# Minibinder substitutions against a hookworm DUF7083 protein

The target is a DUF7083 domain-containing protein from Ancylostoma ceylanicum.

Target sequence: MTTVSDEQFQQLLVALASTLQGLPKEENQQSTSAADPAKQFDTLAGRIAQFCYDPDADITFEAWYRRHVDIFTSDAKLLDEATRICLLLHKLDAASYEKYVSFILPQTPQRVKFDDAVNMAVQLSIQ

Starting binder: SGEDRRRLFRFFNEHAPIMLRYLSYYQAGDRENAEFYALLIRVLFRRDPEMARIFARVARESN

Predicted structure:
């Protein structure tokens, strides 16, 4: 089970503060354009249910994905590939996410095409 | 505050696979991979605005 140590926590604070400049701020950096990538992403993400694997309730990745396929294939086509992957992955529970990223090693998530990512996640979820 | 730090620590542990991969790539100087994981982390904070505020406070206190 992966956990964050106190030292790693401090390192993350420093790294993220540097890298995520402006993110924790909710200042009015407002774009009203539908072309704003963060707004497009958040709109689509709000329409997608969290995936929580529950085989006792027949909640599998394939069933969940099928319910949202129009969002991922049509509505999200304006997003670049890395952002579409991010839309998918951030909806996975931690266990499902870990299974997926471990399965694709040595590849990293942005190196796997969206359609391949879906097919792999379906294969992992069936078992 | 101490409560803020405990909540943020718990949040980082809830997303440890993402956070630790980010940290590893960041420390290795692998900008492309670090930027991808930063995108994921931005999404996590955008979908949890209270935690984003907590992060901002803790980051300020640490600087």

All structures and binding outcomes here are computed predictions, and none comes from an experiment.

## Contacts along the binder's first two helices

F9M, in the binder's first helix, leaves predicted binding about the same. Methionine rests against the target's V4 and F9 just as phenylalanine does, suggesting that this greasy patch does not require a ring. The starting design remains the running best.

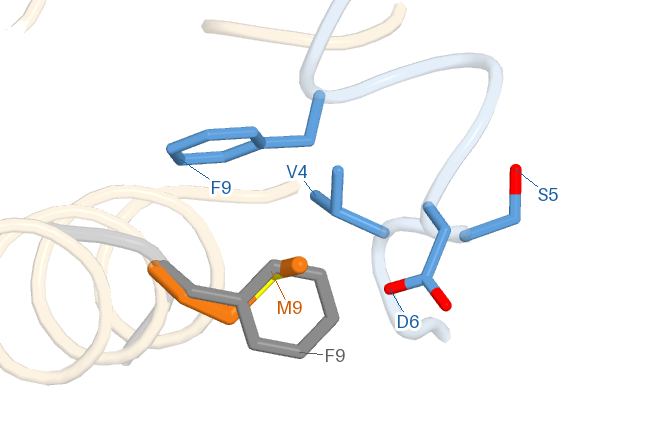
F9M beside target V4 and F9, with the old side chain gray, the new one orange and target residues blue. Here and below, any dashes link polar atoms that lie close in one sampled model; the description keeps to bonds found in a majority of the models.

With L39V, in the second helix, computed binding goes down. Leucine touches the target's C86, whereas the shorter valine finds no stable partner, probably for lack of reach. Binder N33 also loses its hydrogen bonds to target T108 and Q110. Leucine stays.

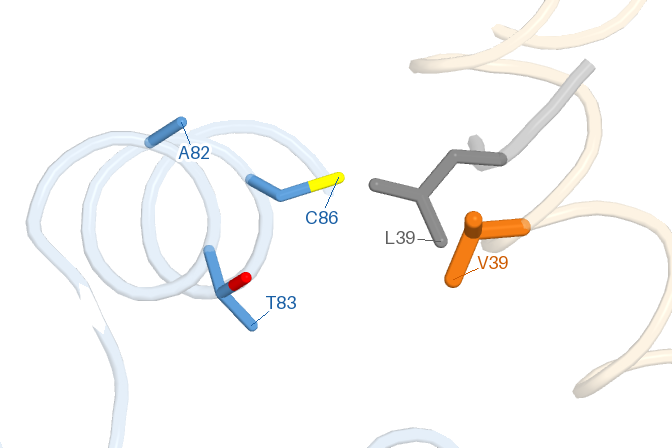
L39V with target A82, T83 and C86.

P17I, in the first helix, is predicted to be tolerated. Isoleucine keeps proline's contact with target Y97 and adds T2 and E98. However, the salt bridge from binder R21 to target E98 and the hydrogen bond from binder Y37 to target Y97 disappear, perhaps cancelling the gain. Proline is retained.

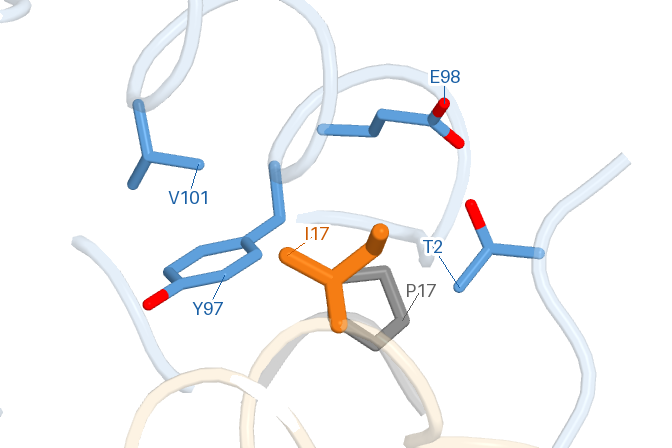
P17I among target T2, Y97, E98 and V101.

R47W, in the second helix, makes little difference to predicted affinity. Arginine lies against target A45, close to the like charge of K91. Tryptophan instead meets H90, A94 and Y97 and hydrogen-bonds to the H90 backbone, while binder R21 loses its salt bridge. The rearrangement is not kept.

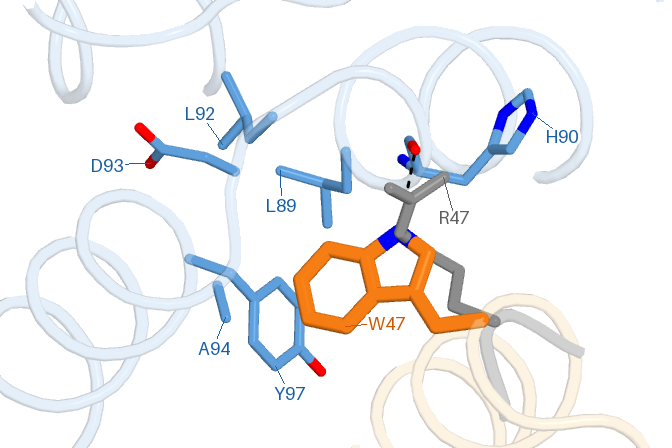
R47W near target H90, A94 and Y97, with the old binder laid onto the new pose.

The L39M variant is predicted to bind more tightly and becomes the running best. Methionine keeps the contact with target C86 and extends to A82. Together with the valine result, this suggests that a long, flexible, nonpolar side chain suits the distance to this target helix.

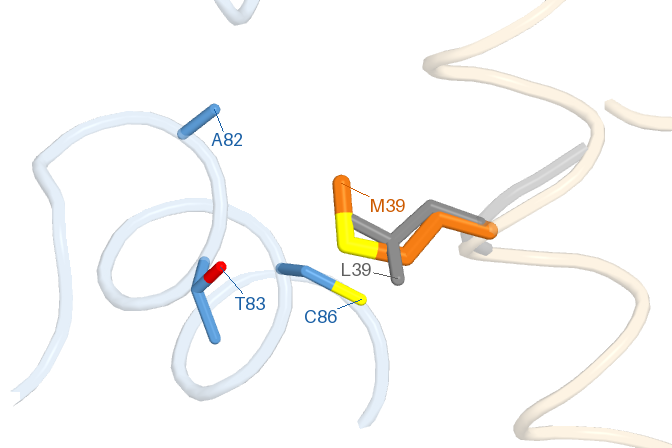
L39M facing target A82, T83 and C86.

Computed binding holds steady with L8I, in the first helix. Both isomers lean on the target's F9, so the position of the branch seems unimportant to this hydrophobic contact. The running best keeps leucine.

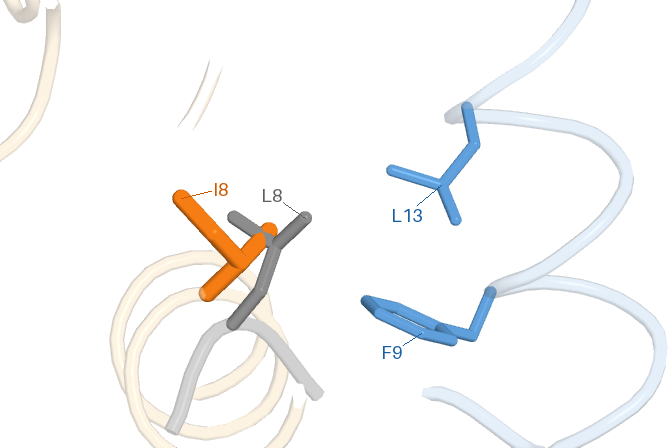
L8I near target F9 and L13.

## The surfaces around target Y97, T19 and D42

Predicted affinity falls with R21E, in the first helix. Arginine lies against target V101, but glutamate makes no lasting contact, and the salt bridge between binder E32 and target R111 is also lost. A shorter, negative side chain may be ill suited to a site near the target's acidic E98. Arginine stays.

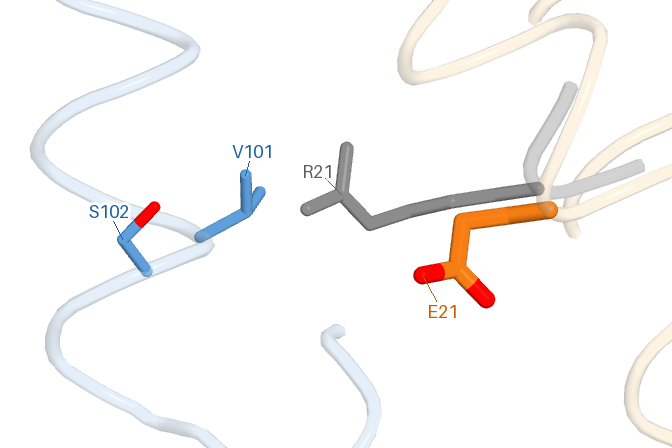
R21E with target V101 and S102.

The modelled interface improves with Y37H, in the second helix. Histidine preserves the hydrogen bond to target Y97 and touches P109, while binder L40 gains contact with target H90. The smaller polar ring may let this helix settle more snugly. The substitution joins L39M in the running best.

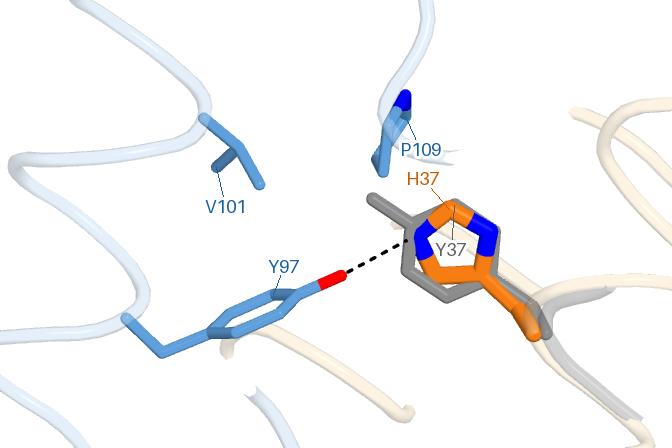
Y37H beside target Y97, V101 and P109.

Y22S, in the first helix, leaves predicted affinity essentially unchanged. Tyrosine covers target L12, A15, L16 and T19, hydrogen-bonding to T19 and the A15 backbone, whereas serine only grazes L16. Binder Y26 moves into contact with T19, but the contacts do not fully explain why so large a loss costs so little. Tyrosine is retained.

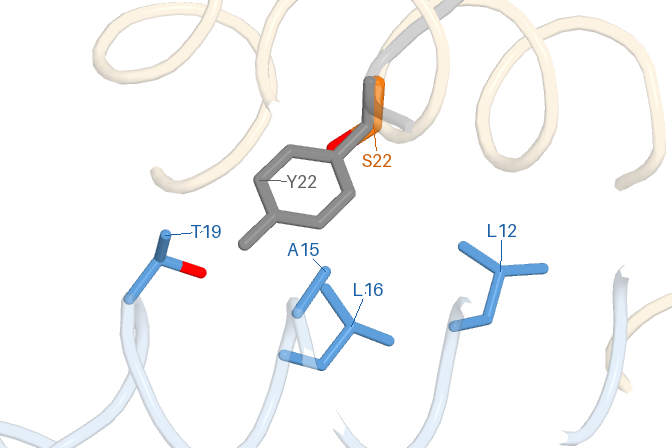
Y22S against target L12, A15, L16 and T19.

I18W, also in the first helix, is predicted to be damaging. Tryptophan keeps isoleucine's contact with target Y97 and adds H90, while binder R47 leaves target A45 to hydrogen-bond with H90. The large ring may crowd the site despite its extra contact, and it is dropped.

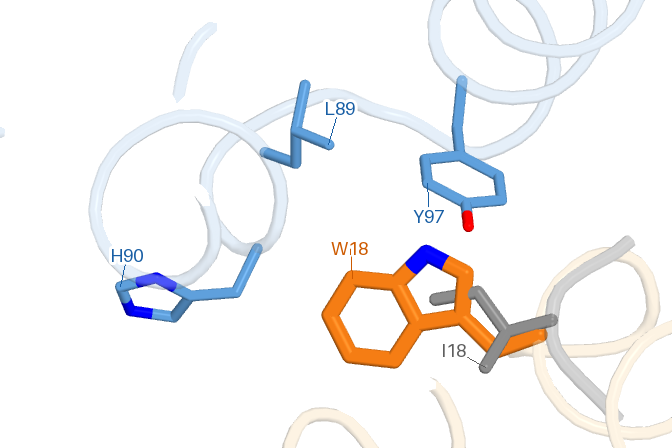
I18W near target L89, H90 and Y97.

R47I has no clear effect on computed binding. Isoleucine removes the positive charge near target K91, but gives up A45 and finds no other partner. As with tryptophan, this suggests that the position contributes little on balance. The running best is unchanged.

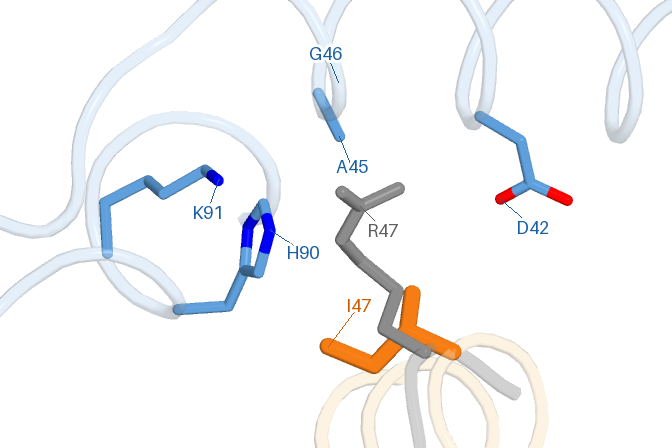
R47I with target A45, H90 and K91.

Y22R is predicted to be tolerated. Arginine reproduces tyrosine's hydrogen bonds to target T19 and the A15 backbone and still touches L16, though it no longer packs against L12 or A15. Since serine is also accepted, these bonds appear optional. Tyrosine stays.

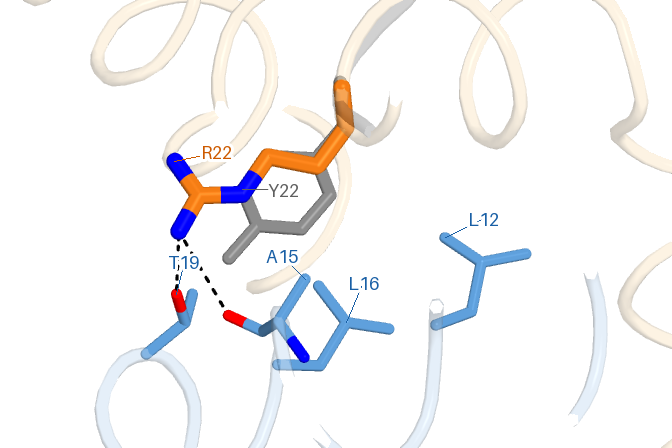
Y22R alongside target L12, A15, L16 and T19.

The I18Y variant is predicted to bind more weakly. Tyrosine still touches target Y97 and adds hydrogen bonds to the backbone of L89 and L92, but neighbouring binder P17 loses contact with Y97. Both aromatic replacements point to a site better suited to compact isoleucine, which remains.

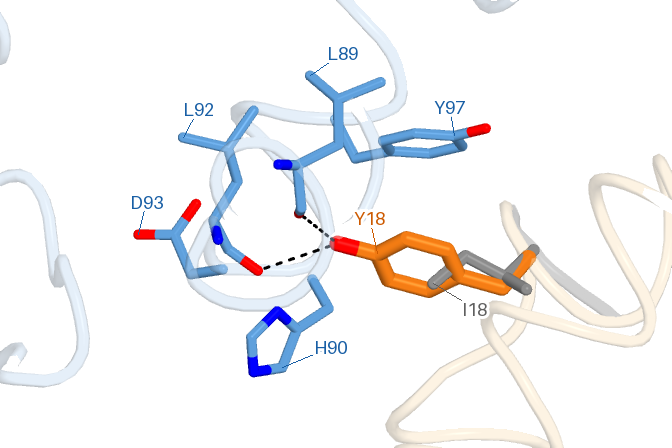
I18Y among target L89, L92 and Y97.

With R46M, in the second helix, the modelled interface deteriorates. Methionine touches target F41 and D42 but cannot form arginine's salt bridge to D42. Binder R47 takes over that pairing, apparently without making up the loss, so R46 is kept.

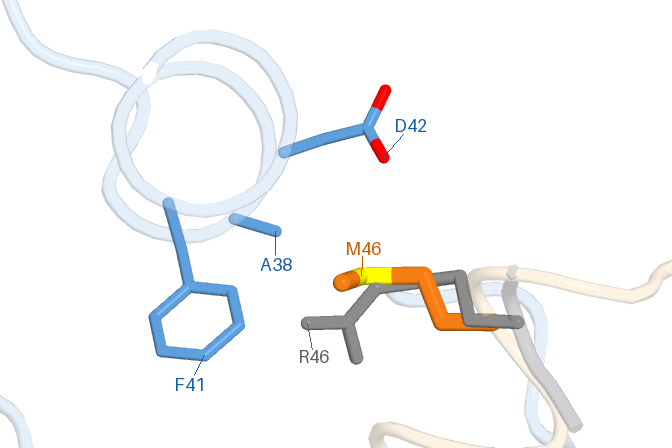
R46M facing target A38, F41 and D42.

Predicted affinity falls sharply with P17F. In the running best, proline nestles against target A94, Y97 and E98, and phenylalanine keeps Y97 and E98 but loses A94. Because isoleucine was tolerated earlier, the likely problem is the bulky, rigid ring rather than the removal of proline. The substitution is discarded.

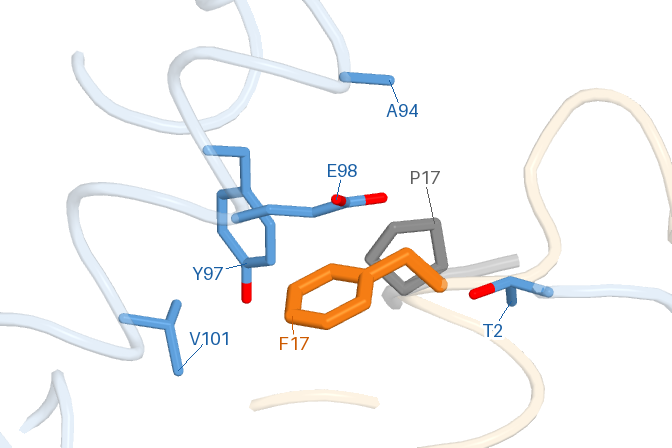
P17F with target A94, Y97 and E98.

## The third helix and the middle of the first

F55Y, in the binder's third helix, is predicted to be advantageous and enters the running best. The ring still lies on target L13 and L16, and exchanges target L23 for L20. Its new hydroxyl hydrogen-bonds to the backbone of target L13 and A17, plausibly adding a polar anchor to a hydrophobic contact.

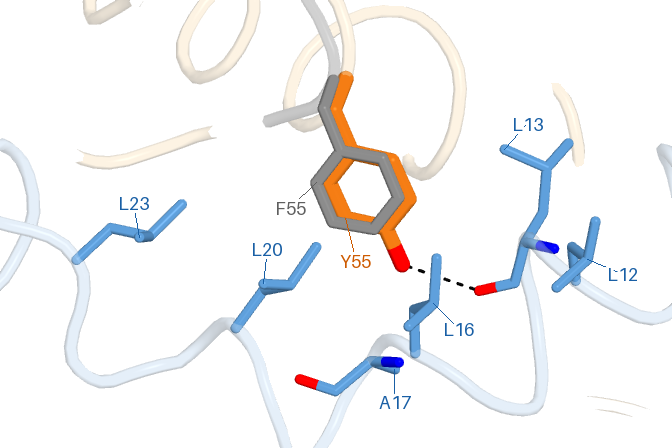
F55Y along target L13, L16, A17 and L20.

When P17F is tried on this updated design, computed binding again goes down steeply. Proline's contacts with target A94 and E98 give way to one with Y97, and binder Y55 loses its hydrogen bond to the target L13 backbone. The ring may shift the binder enough to disturb distant contacts. Proline stays.

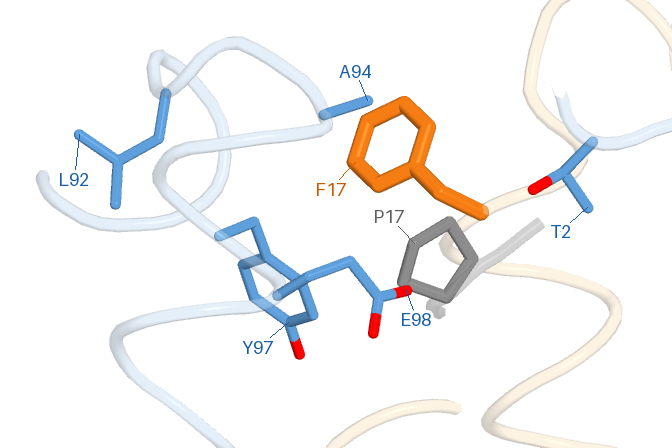
P17F near target A94, Y97 and E98.

Predicted affinity falls with L23G, in the first helix. Leucine sits against target Q8, Q11 and L12, while glycine merely brushes L12. Binder M19 also loses L12, and binder Q27 loses its hydrogen bond to Q11. Glycine probably leaves a gap and may loosen the helix, so leucine is kept.

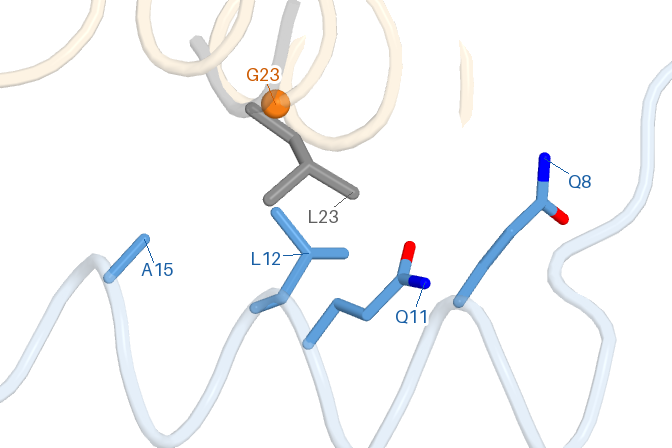
L23G opposite target Q8, Q11 and L12.

L20K, in the same helix, leaves computed binding about level. Lysine trades leucine's packing against target V4 and Q8 for a hydrogen bond to the T3 backbone. This edge of the interface seems to accept either interaction, and the substitution is not carried forward.

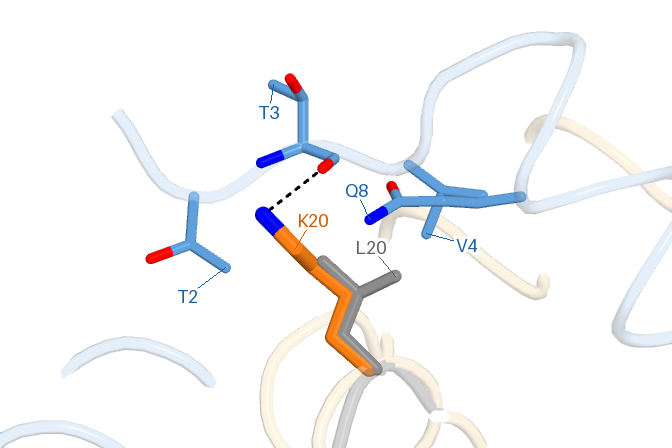
L20K beside target T3, V4 and Q8.

## What the target favors

The best design overall combines L39M + Y37H + F55Y. It is predicted to bind far more tightly than the starting design, and its interface is modelled with confidence.

Final binder: SGEDRRRLFRFFNEHAPIMLRYLSYYQAGDRENAEFHAMLIRVLFRRDPEMARIYARVARESN

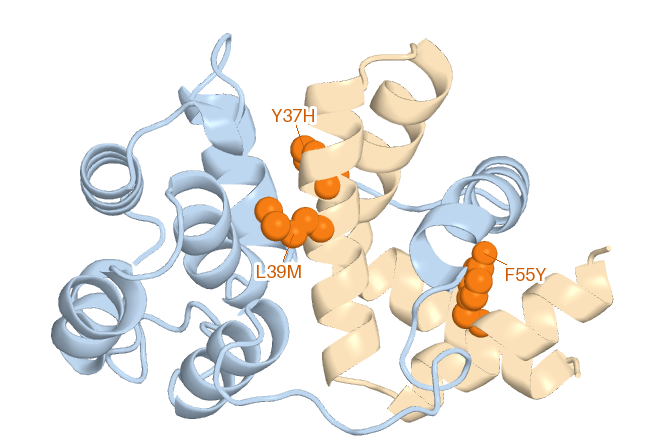
The whole final complex, with the target pale blue, the binder pale orange and side chains that differ from the start shown as orange spheres.

Along the target's leucine-rich first helix, the predictions favor hydrophobic coverage, with leucine over glycine at binder position 23 and a tyrosine at 55 that both packs and bonds to the backbone. Binder F12, M19, I41 and F45 also line this surface, though their importance is untested.

Near target C86, the predictions favor a long nonpolar side chain at binder position 39, with methionine ahead of leucine and valine behind. Around target Y97 they favor compact residues: proline or isoleucine at 17, isoleucine at 18 and a hydrogen-bonding histidine at 37. Arginines at 21 and 46 suit the target's acidic E98 and D42.

Binder positions 8, 9, 20, 22 and 47 accept the replacements tried without predicted gain. The changes to avoid are aromatic rings at 17 or 18, shorter side chains at 23 or 39, an acid at 21 and loss of the positive charge at 46. Extra contacts alone are a poor guide to predicted affinity, especially when a large ring makes them beside target Y97.